Client: The target is the endoribonuclease YbeY from Candidatus Uhrbacteria, possibly only one domain of it, and the binder is a nanobody of 115 residues. Residues are numbered sequentially along each chain, not by an antibody scheme.
Target: MITFEIEQDLVPKSSRLSGERLAAIAHAVSMREGADRGTIGVSFVDDAEIQRLNRLYRNKDKVTDVLSFASDYVEQTGHLGDVIIDFAQAERQAEGDIELELTDLLVHGILHVLGYDHEEPTDAERMFPLQDAIVADVL
Starting design: QVQLQESGGGLVQAGGSLRLSCAVSGITRRISRAYWYRQAPGKQRELVAIILKDGSTLYADSAKGRFTISRDNTKNTVYLQMDNLKPEDTAVYYCNAGVLLKGYWGQGTQVTVSS

Predicted structure:
């Protein structure tokens, strides 16, 4: 249902999300969020680039682990949005399991692209249990 | 076995302060997200505050400006500092902490604010 356009050149081969893992993520999201169709762009960047994007688009001049951008023109383009992950930050916070960390960050970003947020406590109560359930499905 | 213990509740006069603690033991990974809830007699349980893995915080309207959630990852402990307490803050306060994709609940700690 959901497909990815992914670029992982900055990620060491041993840490990359496999095609099998990506397919499992797409399936788990589709089963829980219904029949959404479209492409999500996924890319990895370094600390400098994610800080630049965070400043430019969120007015926060600091490194963050993931940024997400939902498209306003899904029906016209089939593009749902983009998820941008800082691999270096993911590595720093992974606690020894980079594959789990990247999976969690990607699912978090996908949910933002699909319209979830956590700016208010009630939204967070909706989003985070769903995020955890999808990640558990993939493991 | 993951265990979660709230403490710091008690009886306090209006205008006073309390600090609640939520200590999580038996874990091999950091607490991901943590929540404080409260339930007054005869009312539904309500969310008070959330703290995320990165330390960022969210507050219900009833808590903004008076309560502060915080965490100490070296002690695996989450705190709720409650200032300027009012009788309507009287409730059992519950901590929920996420570890390895599961949420764990404590037994609750009673906060009673006298007028």
């Amino acid at each position: 249902m959901i497909t990815f356009e992914i670029e992982q050149d900055l990620v060491p081969k041993s840490s990359r999300l496999s095609g099998e893992r990506l397919a499992a993520i797409a399936h788990a999201v589709s089963m829980r969020e219904g029949a959404d169709r479209g492409t999500i762009g996924v890319s990895f960047v370094d600390d400098a680039e994610i800080q630049r994007l965070n400043r430019l688009y969120r007015n926060k001049d600091k490194v963050t682990d993931v940024l997400s951008f939902a498209s306003d023109y899904v029906e016209q383009t089939g593009h749902l949005g983009d998820v941008i992950i800082d691999f270096a930050q993911a590595e720093r916070q992974a606690e020894g399991d980079i594959e789990l960390e990247l999976t969690d960050l990607l699912v978090h970003g996908i949910l933002h692209v699909l319209g979830y947020d956590h700016e208010e406590p009630t939204d967070a109560e909706r989003m985070f249990p769903l995020q955890d359930a999808i990640v558990a499905d993939v493991l | 076995q993951v265990q979660l213990q709230e403490s710091g509740g008690g009886l306090v006069q209006a205008g006073g302060s309390l600090r609640l603690s939520c200590a999580v033991s038996g874990i091999t990974r950091r607490i991901s997200r943590a929540y404080w809830y409260r339930q007054a007699p005869g009312k539904q349980r309500e969310l008070v505050a959330i703290i995320l893995k990165d330390g960022s915080t969210l507050y219900a309207d009833s808590a903004k400006g008076r309560f502060t959630i915080s965490r100490d990852n070296t002690k695996n402990t989450v705190y709720l500092q409650m200032d300027n307490l009012k009788p309507e803050d009287t409730a059992v306060y519950y901590c929920n902490a996420g570890v390895l994709l599961k949420g764990y609940w404590g037994q609750g700690t009673q906060v009673t604010v006298s007028s």
How does the starting design sit on the target?

Consultant: Everything said here about binding rests on a computed estimate of the interface, and the structures are modelled too; nothing is measured. In the model, the binder meets a surface rich in acidic residues, with a few greasy patches between them. From the first binding loop (CDR1), Arg29 pairs with the target's Glu95, Arg30 lies against Glu95 and hydrogen-bonds to it through its own backbone, and Arg33 pairs with Asp132 while resting on Phe128. From the second loop (CDR2), Lys53 also pairs with Glu95, while Ile50, Leu52 and Leu58 lie against Pro121, Phe128 and Glu119 respectively. Leu101, in the third loop (CDR3), covers Asp132, Val135 and Ala136. Two framework residues join in: Tyr37 hydrogen-bonds to Glu125, and Leu47 touches Pro121 and Glu125.

Client: Start with CDR3. Is the p.Leu100Asn variant a stronger binder than the starting design?

Consultant: No, it is predicted to be weaker, so the starting design remains the best design so far. The binder's Leu100 has no steady contact with the target, and with Asn100 the model no longer settles on a reliable placement. The contacts don't explain the loss. They show only that a residue can matter without touching the target.

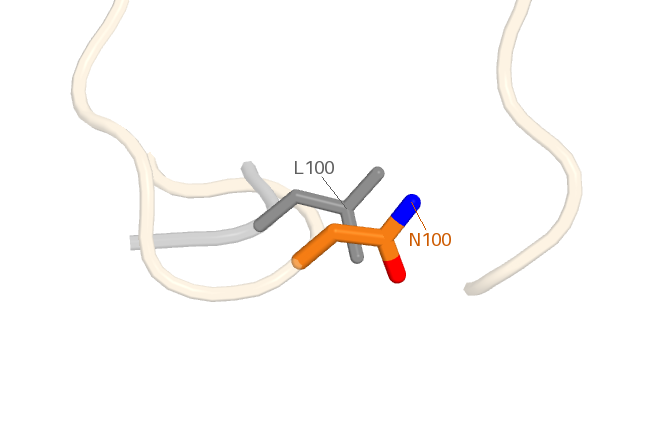
The p.Leu100Asn mutation, with the old side chain in gray and the new one in orange; no target residue, which would be blue, is close enough to be drawn. In every panel, a dashed line is a polar contact in that particular model; the text counts only contacts that most of the models share.

Client: In CDR2, how does binding shift, if at all, with p.Lys53Arg?

Consultant: It shifts upward, by prediction, and this becomes the best design so far. Lys53 pairs with the target's Glu95; Arg53 pairs with Glu101 instead. Both side chains are positively charged and suit this acidic surface. The change of partner may be what helps, though the contacts alone don't prove it.

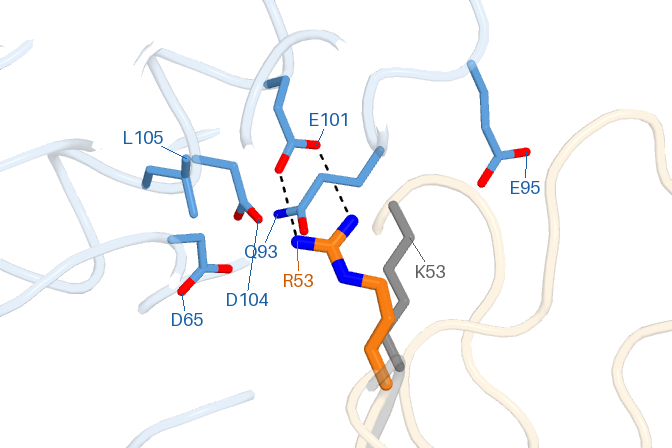
The p.Lys53Arg mutation, with the target's Asp65, Gln93, Glu95, Glu101, Asp104 and Leu105.

Client: Now three mutations together on that design: p.Arg29Tyr in CDR1, with p.Arg53His and p.Leu58Met in CDR2. Do they make a better or a worse binder?

Consultant: A much worse binder, according to the prediction, so the design with Arg53 stays the best. Before the change, Arg29 lies against the target's Glu95, Arg53 pairs with Glu101, and Leu58 rests on Glu119 and Pro121. Afterwards the model gives no dependable placement, so there are no new contacts to read. Loss of positive charge at positions 29 and 53 is a plausible cause, but the three mutations can't be separated here.

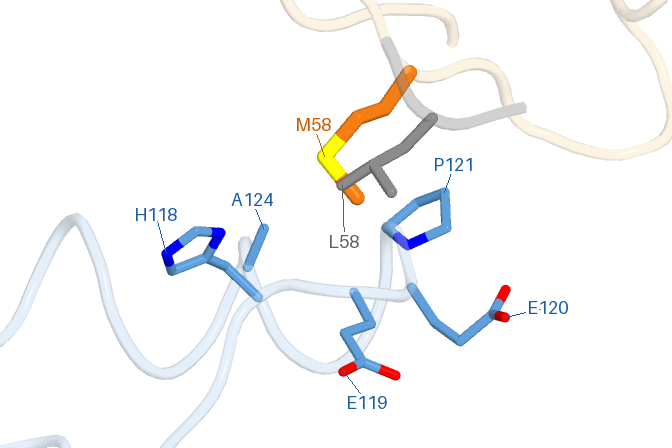
The p.Leu58Met mutation, with the target's His118, Glu119, Glu120, Pro121 and Ala124.

Client: Could p.Arg29Gln and p.Tyr35Arg in CDR1, combined with p.Leu101Tyr in CDR3, give the binder a tighter hold on the target?

Consultant: No, a far looser hold is predicted, and the best design so far is unchanged. Arg29 lies against the target's Glu95, Tyr35 only grazes Phe128, and Leu101 covers Asp132, Val135 and Ala136. With all three replaced, the modelled placement becomes unreliable. Gln29 lacks the charge of arginine and Tyr101 is bulkier and more polar than leucine, so either could contribute, as could Arg35. The design doesn't say which does.

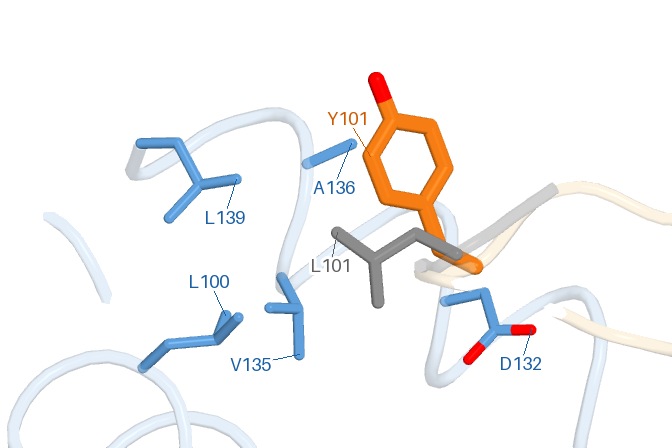
The p.Leu101Tyr mutation, laid onto the earlier design's pose, with the target's Leu100, Asp132, Val135, Ala136 and Leu139.

Client: Does p.Arg33Tyr, alone in CDR1, bring about stronger binding than that of the best design so far?

Consultant: No, binding is predicted to weaken greatly, and the mutation is dropped. Arg33 does two jobs: it rests on the target's Phe128 and pairs with Asp132. Tyrosine could offer an aromatic surface to Phe128, but it has no positive charge for Asp132. That missing charge is the likely reason, although the model finds no trustworthy placement from which to check it.

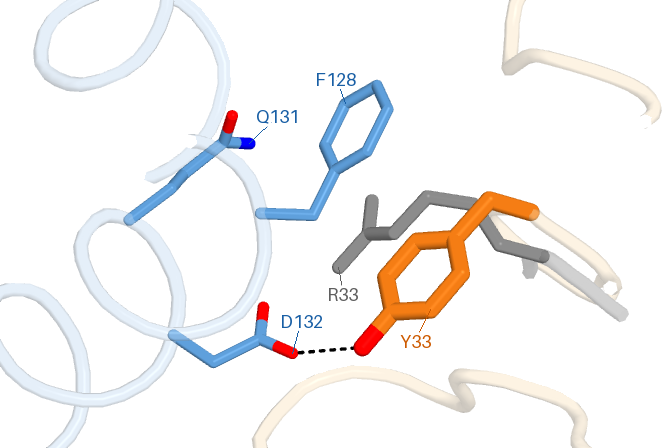
The p.Arg33Tyr mutation, with the target's Phe128, Gln131 and Asp132.

Client: Back in CDR3, is the p.Leu101Trp variant a stronger binder than the best design so far?

Consultant: No, it is predicted to be weaker, so Leu101 stays. Leu101 lies against the target's Asp132, Val135 and Ala136. Trp101 keeps the first two, loses Ala136 and reaches the target's Leu100. Elsewhere, Arg53 gains a hydrogen bond to the backbone of Gln93, but Ile50 loses Pro121. Tryptophan's bulk probably fits this patch less well than leucine does.

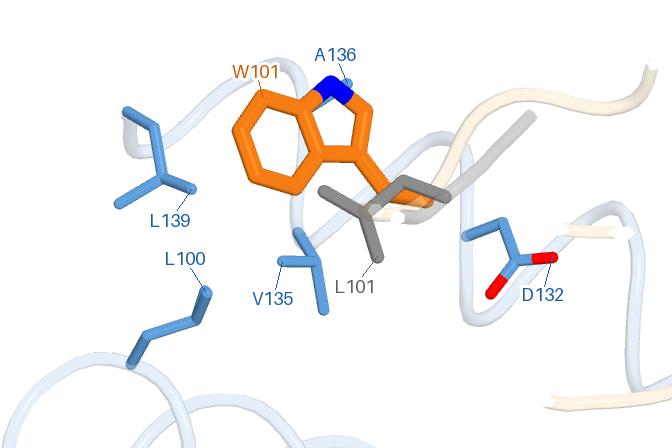
The p.Leu101Trp mutation, with the target's Leu100, Asp132, Val135, Ala136 and Leu139.

Client: Returning to position 33, how does binding shift, if at all, with p.Arg33Phe?

Consultant: It shifts sharply downward in the prediction, and Arg33 is kept. Phenylalanine is greasy and aromatic, which might seem to suit the target's Phe128, yet it can't pair with Asp132. Again the model reaches no settled placement. Tyrosine and phenylalanine both lack arginine's charge, so the same inference covers both: position 33 seems to need a positive side chain.

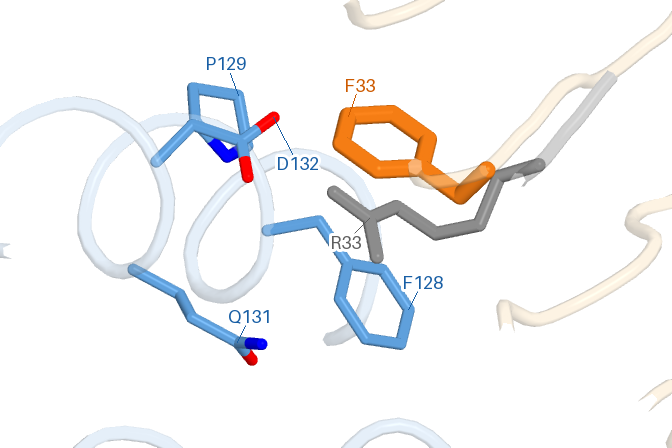
The p.Arg33Phe mutation, with the target's Phe128, Pro129, Gln131 and Asp132.

Client: Does p.Arg53His, this time on its own, turn the best design so far into a better or a worse binder?

Consultant: A worse binder, by prediction, so Arg53 remains. Arg53 pairs with the target's Glu101, whereas His53 has only slight contact with Asp65 and Gln93. Arg30 partly steps in, pairing with Glu101 and hydrogen-bonding to the backbone of Gln93, but that doesn't rescue the design. Histidine is smaller than arginine and usually carries little charge at neutral pH, which probably makes it a poorer partner for acidic residues.

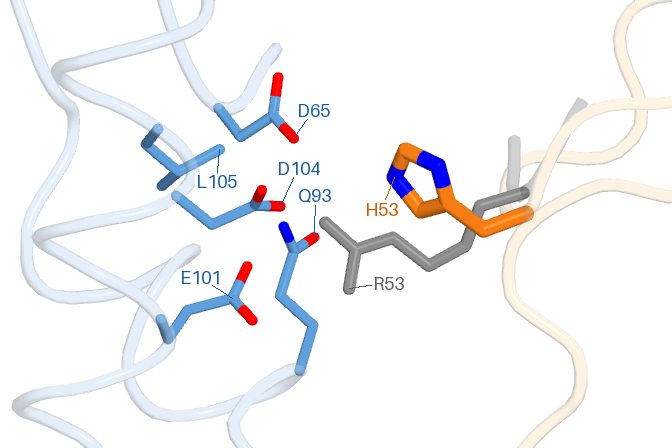
The p.Arg53His mutation, with the target's Asp65, Gln93, Glu101, Asp104 and Leu105.

Client: Could p.Ser32Lys in CDR1 give the binder a tighter hold on the target?

Consultant: Yes, a tighter hold is predicted, and this becomes the best design so far, carrying Lys32 and Arg53. Ser32 has no steady contact with the target. Lys32 pairs with both Asp104 and Asp132, and Arg53 also gains a pairing with Asp65 and contact with Gln93. A positive charge placed near two acidic residues is the likely benefit.

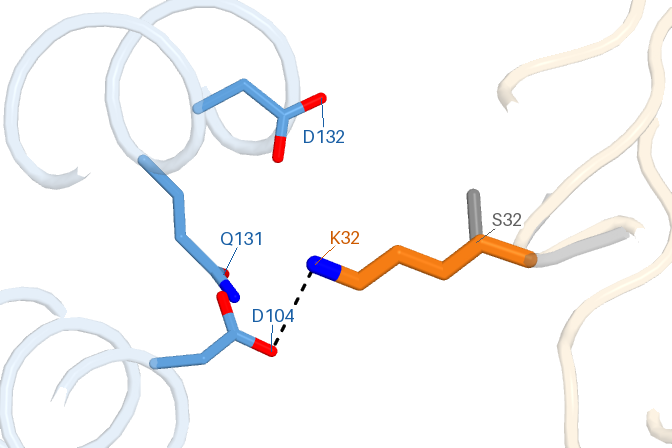
The p.Ser32Lys mutation, with the target's Asp104, Gln131 and Asp132.

Client: Does p.Tyr59Leu, in CDR2, bring about stronger binding than that of the best design so far?

Consultant: No; binding is predicted to be about the same, and the mutation isn't carried forward. Tyr59 has only a light touch on the target's Pro121, and so does Leu59. With so little contact on either side of the change, this position probably has little influence on the interface.

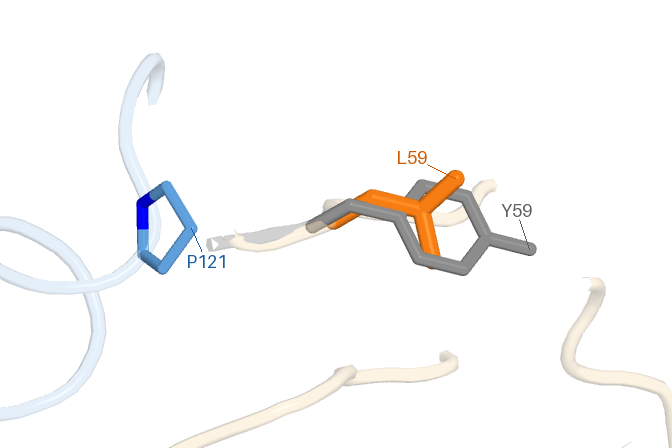
The p.Tyr59Leu mutation, with the target's Pro121.

Client: Is the p.Lys32Tyr variant a stronger binder than the best design so far?

Consultant: No, it is predicted to be far weaker, so Lys32 stays. Lys32 pairs with the target's Asp104 and Asp132; Tyr32 merely lies against Asp104. Other contacts go too: Arg29 with Glu95, Tyr37's hydrogen bond to Glu125, and Ile50 with Pro121. Losing the charge is a likely part of the cause, and the wider losses suggest that the whole interface is disturbed.

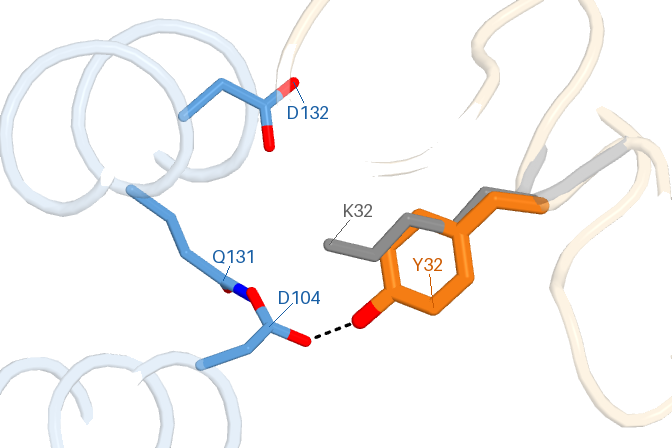
The p.Lys32Tyr mutation, with the target's Asp104, Gln131 and Asp132.

Client: How does binding shift, if at all, with p.Arg30Ser in CDR1 plus p.Gly98Ser and p.Gly103Ser in CDR3?

Consultant: It shifts upward, by prediction, and the design with all three becomes the best so far. Arg30 lies against the target's Glu95 and hydrogen-bonds to it through its backbone. Ser30 keeps that backbone bond and adds a hydrogen bond to Glu95. Gly98 has no steady contact, while Ser98 hydrogen-bonds to Asp132. Position 103 has none before or after. The small polar serines at 30 and 98 may help, but no single mutation can be given the credit.

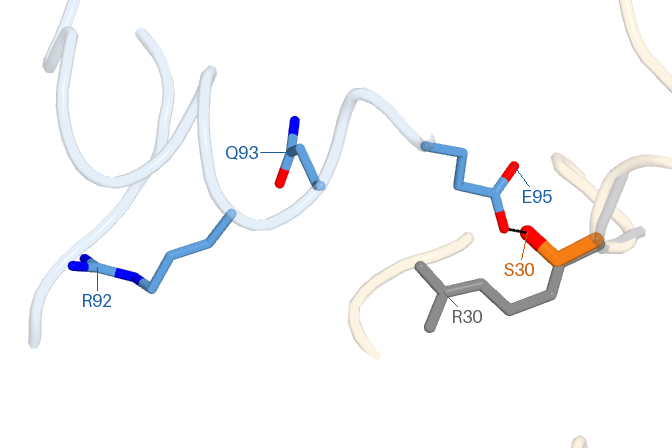
The p.Arg30Ser mutation, with the target's Arg92, Gln93 and Glu95.

Client: Do p.Tyr35Gly in CDR1 and p.Ile50Val and p.Leu58Met in CDR2 together make a better or a worse binder?

Consultant: A much worse binder is predicted, and none of the three is kept. Tyr35 gives up its faint touch on the target's Phe128, and Val50 loses the contact that Ile50 makes with Pro121. Met58 still rests on Glu119 and adds His118, while Tyr37 loses its hydrogen bond to Glu125. The smaller side chains at 35 and 50 may leave gaps, but their shares can't be told apart.

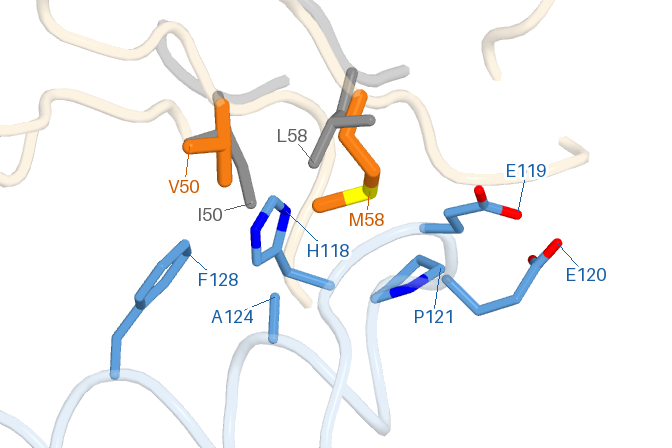
The p.Leu58Met and p.Ile50Val mutations, with the target's His118, Glu119, Glu120, Pro121, Ala124 and Phe128.

Client: Could p.Leu52Tyr, p.Leu58Arg and p.Tyr59Val, all in CDR2, give the binder a tighter hold?

Consultant: No, a far looser hold is predicted, and the best design so far stands. On contacts alone this is surprising. Tyr52 still rests on the target's Phe128 and gains hydrogen bonds to His118, one of them to its backbone. Arg58 stays against Glu119 and now pairs with it, and Val59 grazes Pro121 as Tyr59 does. The one recorded loss is Arg29's pairing with Asp97, which hardly seems enough to explain so large a drop.

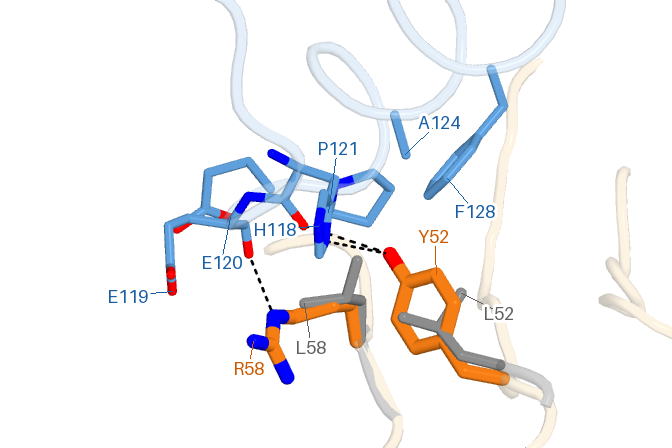
The p.Leu58Arg and p.Leu52Tyr mutations, with the target's His118, Glu119, Glu120, Pro121, Ala124 and Phe128.

Client: Does p.Arg53Ile bring about stronger binding than that of the best design so far?

Consultant: No, binding is predicted to weaken, and Arg53 stays. Arg53 pairs with the target's Glu101 and lies against Gln93; Ile53 has no steady contact. An uncharged, greasy side chain probably has little to offer among these acidic and polar neighbors.

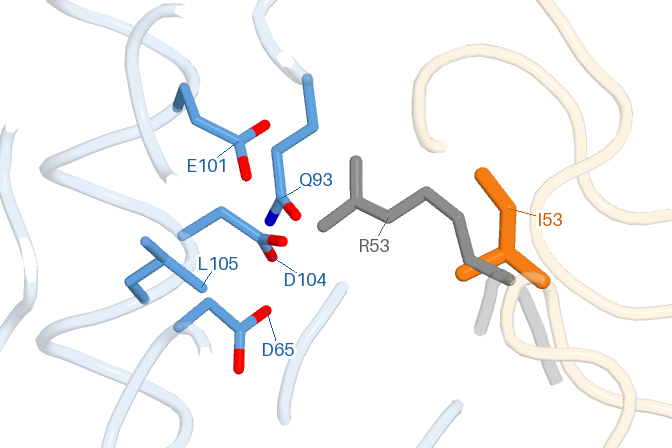
The p.Arg53Ile mutation, with the target's Asp65, Gln93, Glu101, Asp104 and Leu105.

Client: Which design finishes as the best, and what does it carry?

Consultant: It is the one with p.Arg30Ser, p.Ser32Lys, p.Lys53Arg, p.Gly98Ser and p.Gly103Ser, predicted to bind far better than the starting design.
Final design: QVQLQESGGGLVQAGGSLRLSCAVSGITRSIKRAYWYRQAPGKQRELVAIILRDGSTLYADSAKGRFTISRDNTKNTVYLQMDNLKPEDTAVYYCNASVLLKSYWGQGTQVTVSS

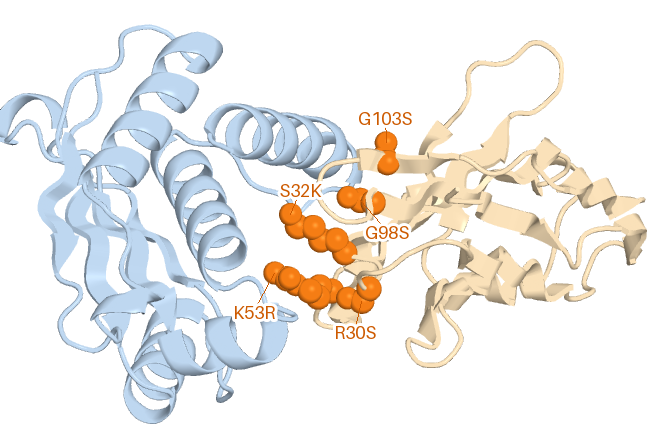
The whole final complex, with the target in pale blue, the binder in pale orange, and the side chains that differ from the start as orange spheres.

Client: What, then, does this target want from a binder?

Consultant: The predictions favor positive charge set against the target's acidic residues. Arg33 serves Asp132 and Phe128, and neither aromatic replacement holds up. Lys32 serves Asp104 and Asp132, ahead of both serine and tyrosine. Arg53 serves Glu101, ahead of lysine, histidine and isoleucine. Arg29, near Glu95 and Asp97, looks worth keeping, though it is replaced only in combinations.

Between the charges, the predictions favor greasy side chains of fitting size. Leu101 suits the patch of Asp132, Val135 and Ala136 better than tryptophan. Ile50 on Pro121, Leu52 on Phe128 and Leu58 on Glu119 are best left alone, but with less certainty, because they change only alongside other residues. Tyr37 and Leu47 also contribute contacts and are never tested. Small polar serines at 30 and 98 look compatible with Glu95 and Asp132, as a group with Ser103.

What to avoid is removing charge at 32, 33 or 53, adding bulk at 101, or replacing Leu100 with asparagine merely because it doesn't touch the target. Position 59 tolerates leucine. Extra contacts alone are no guarantee either: the design with Tyr52, Arg58 and Val59 gains several and is still predicted to be far weaker.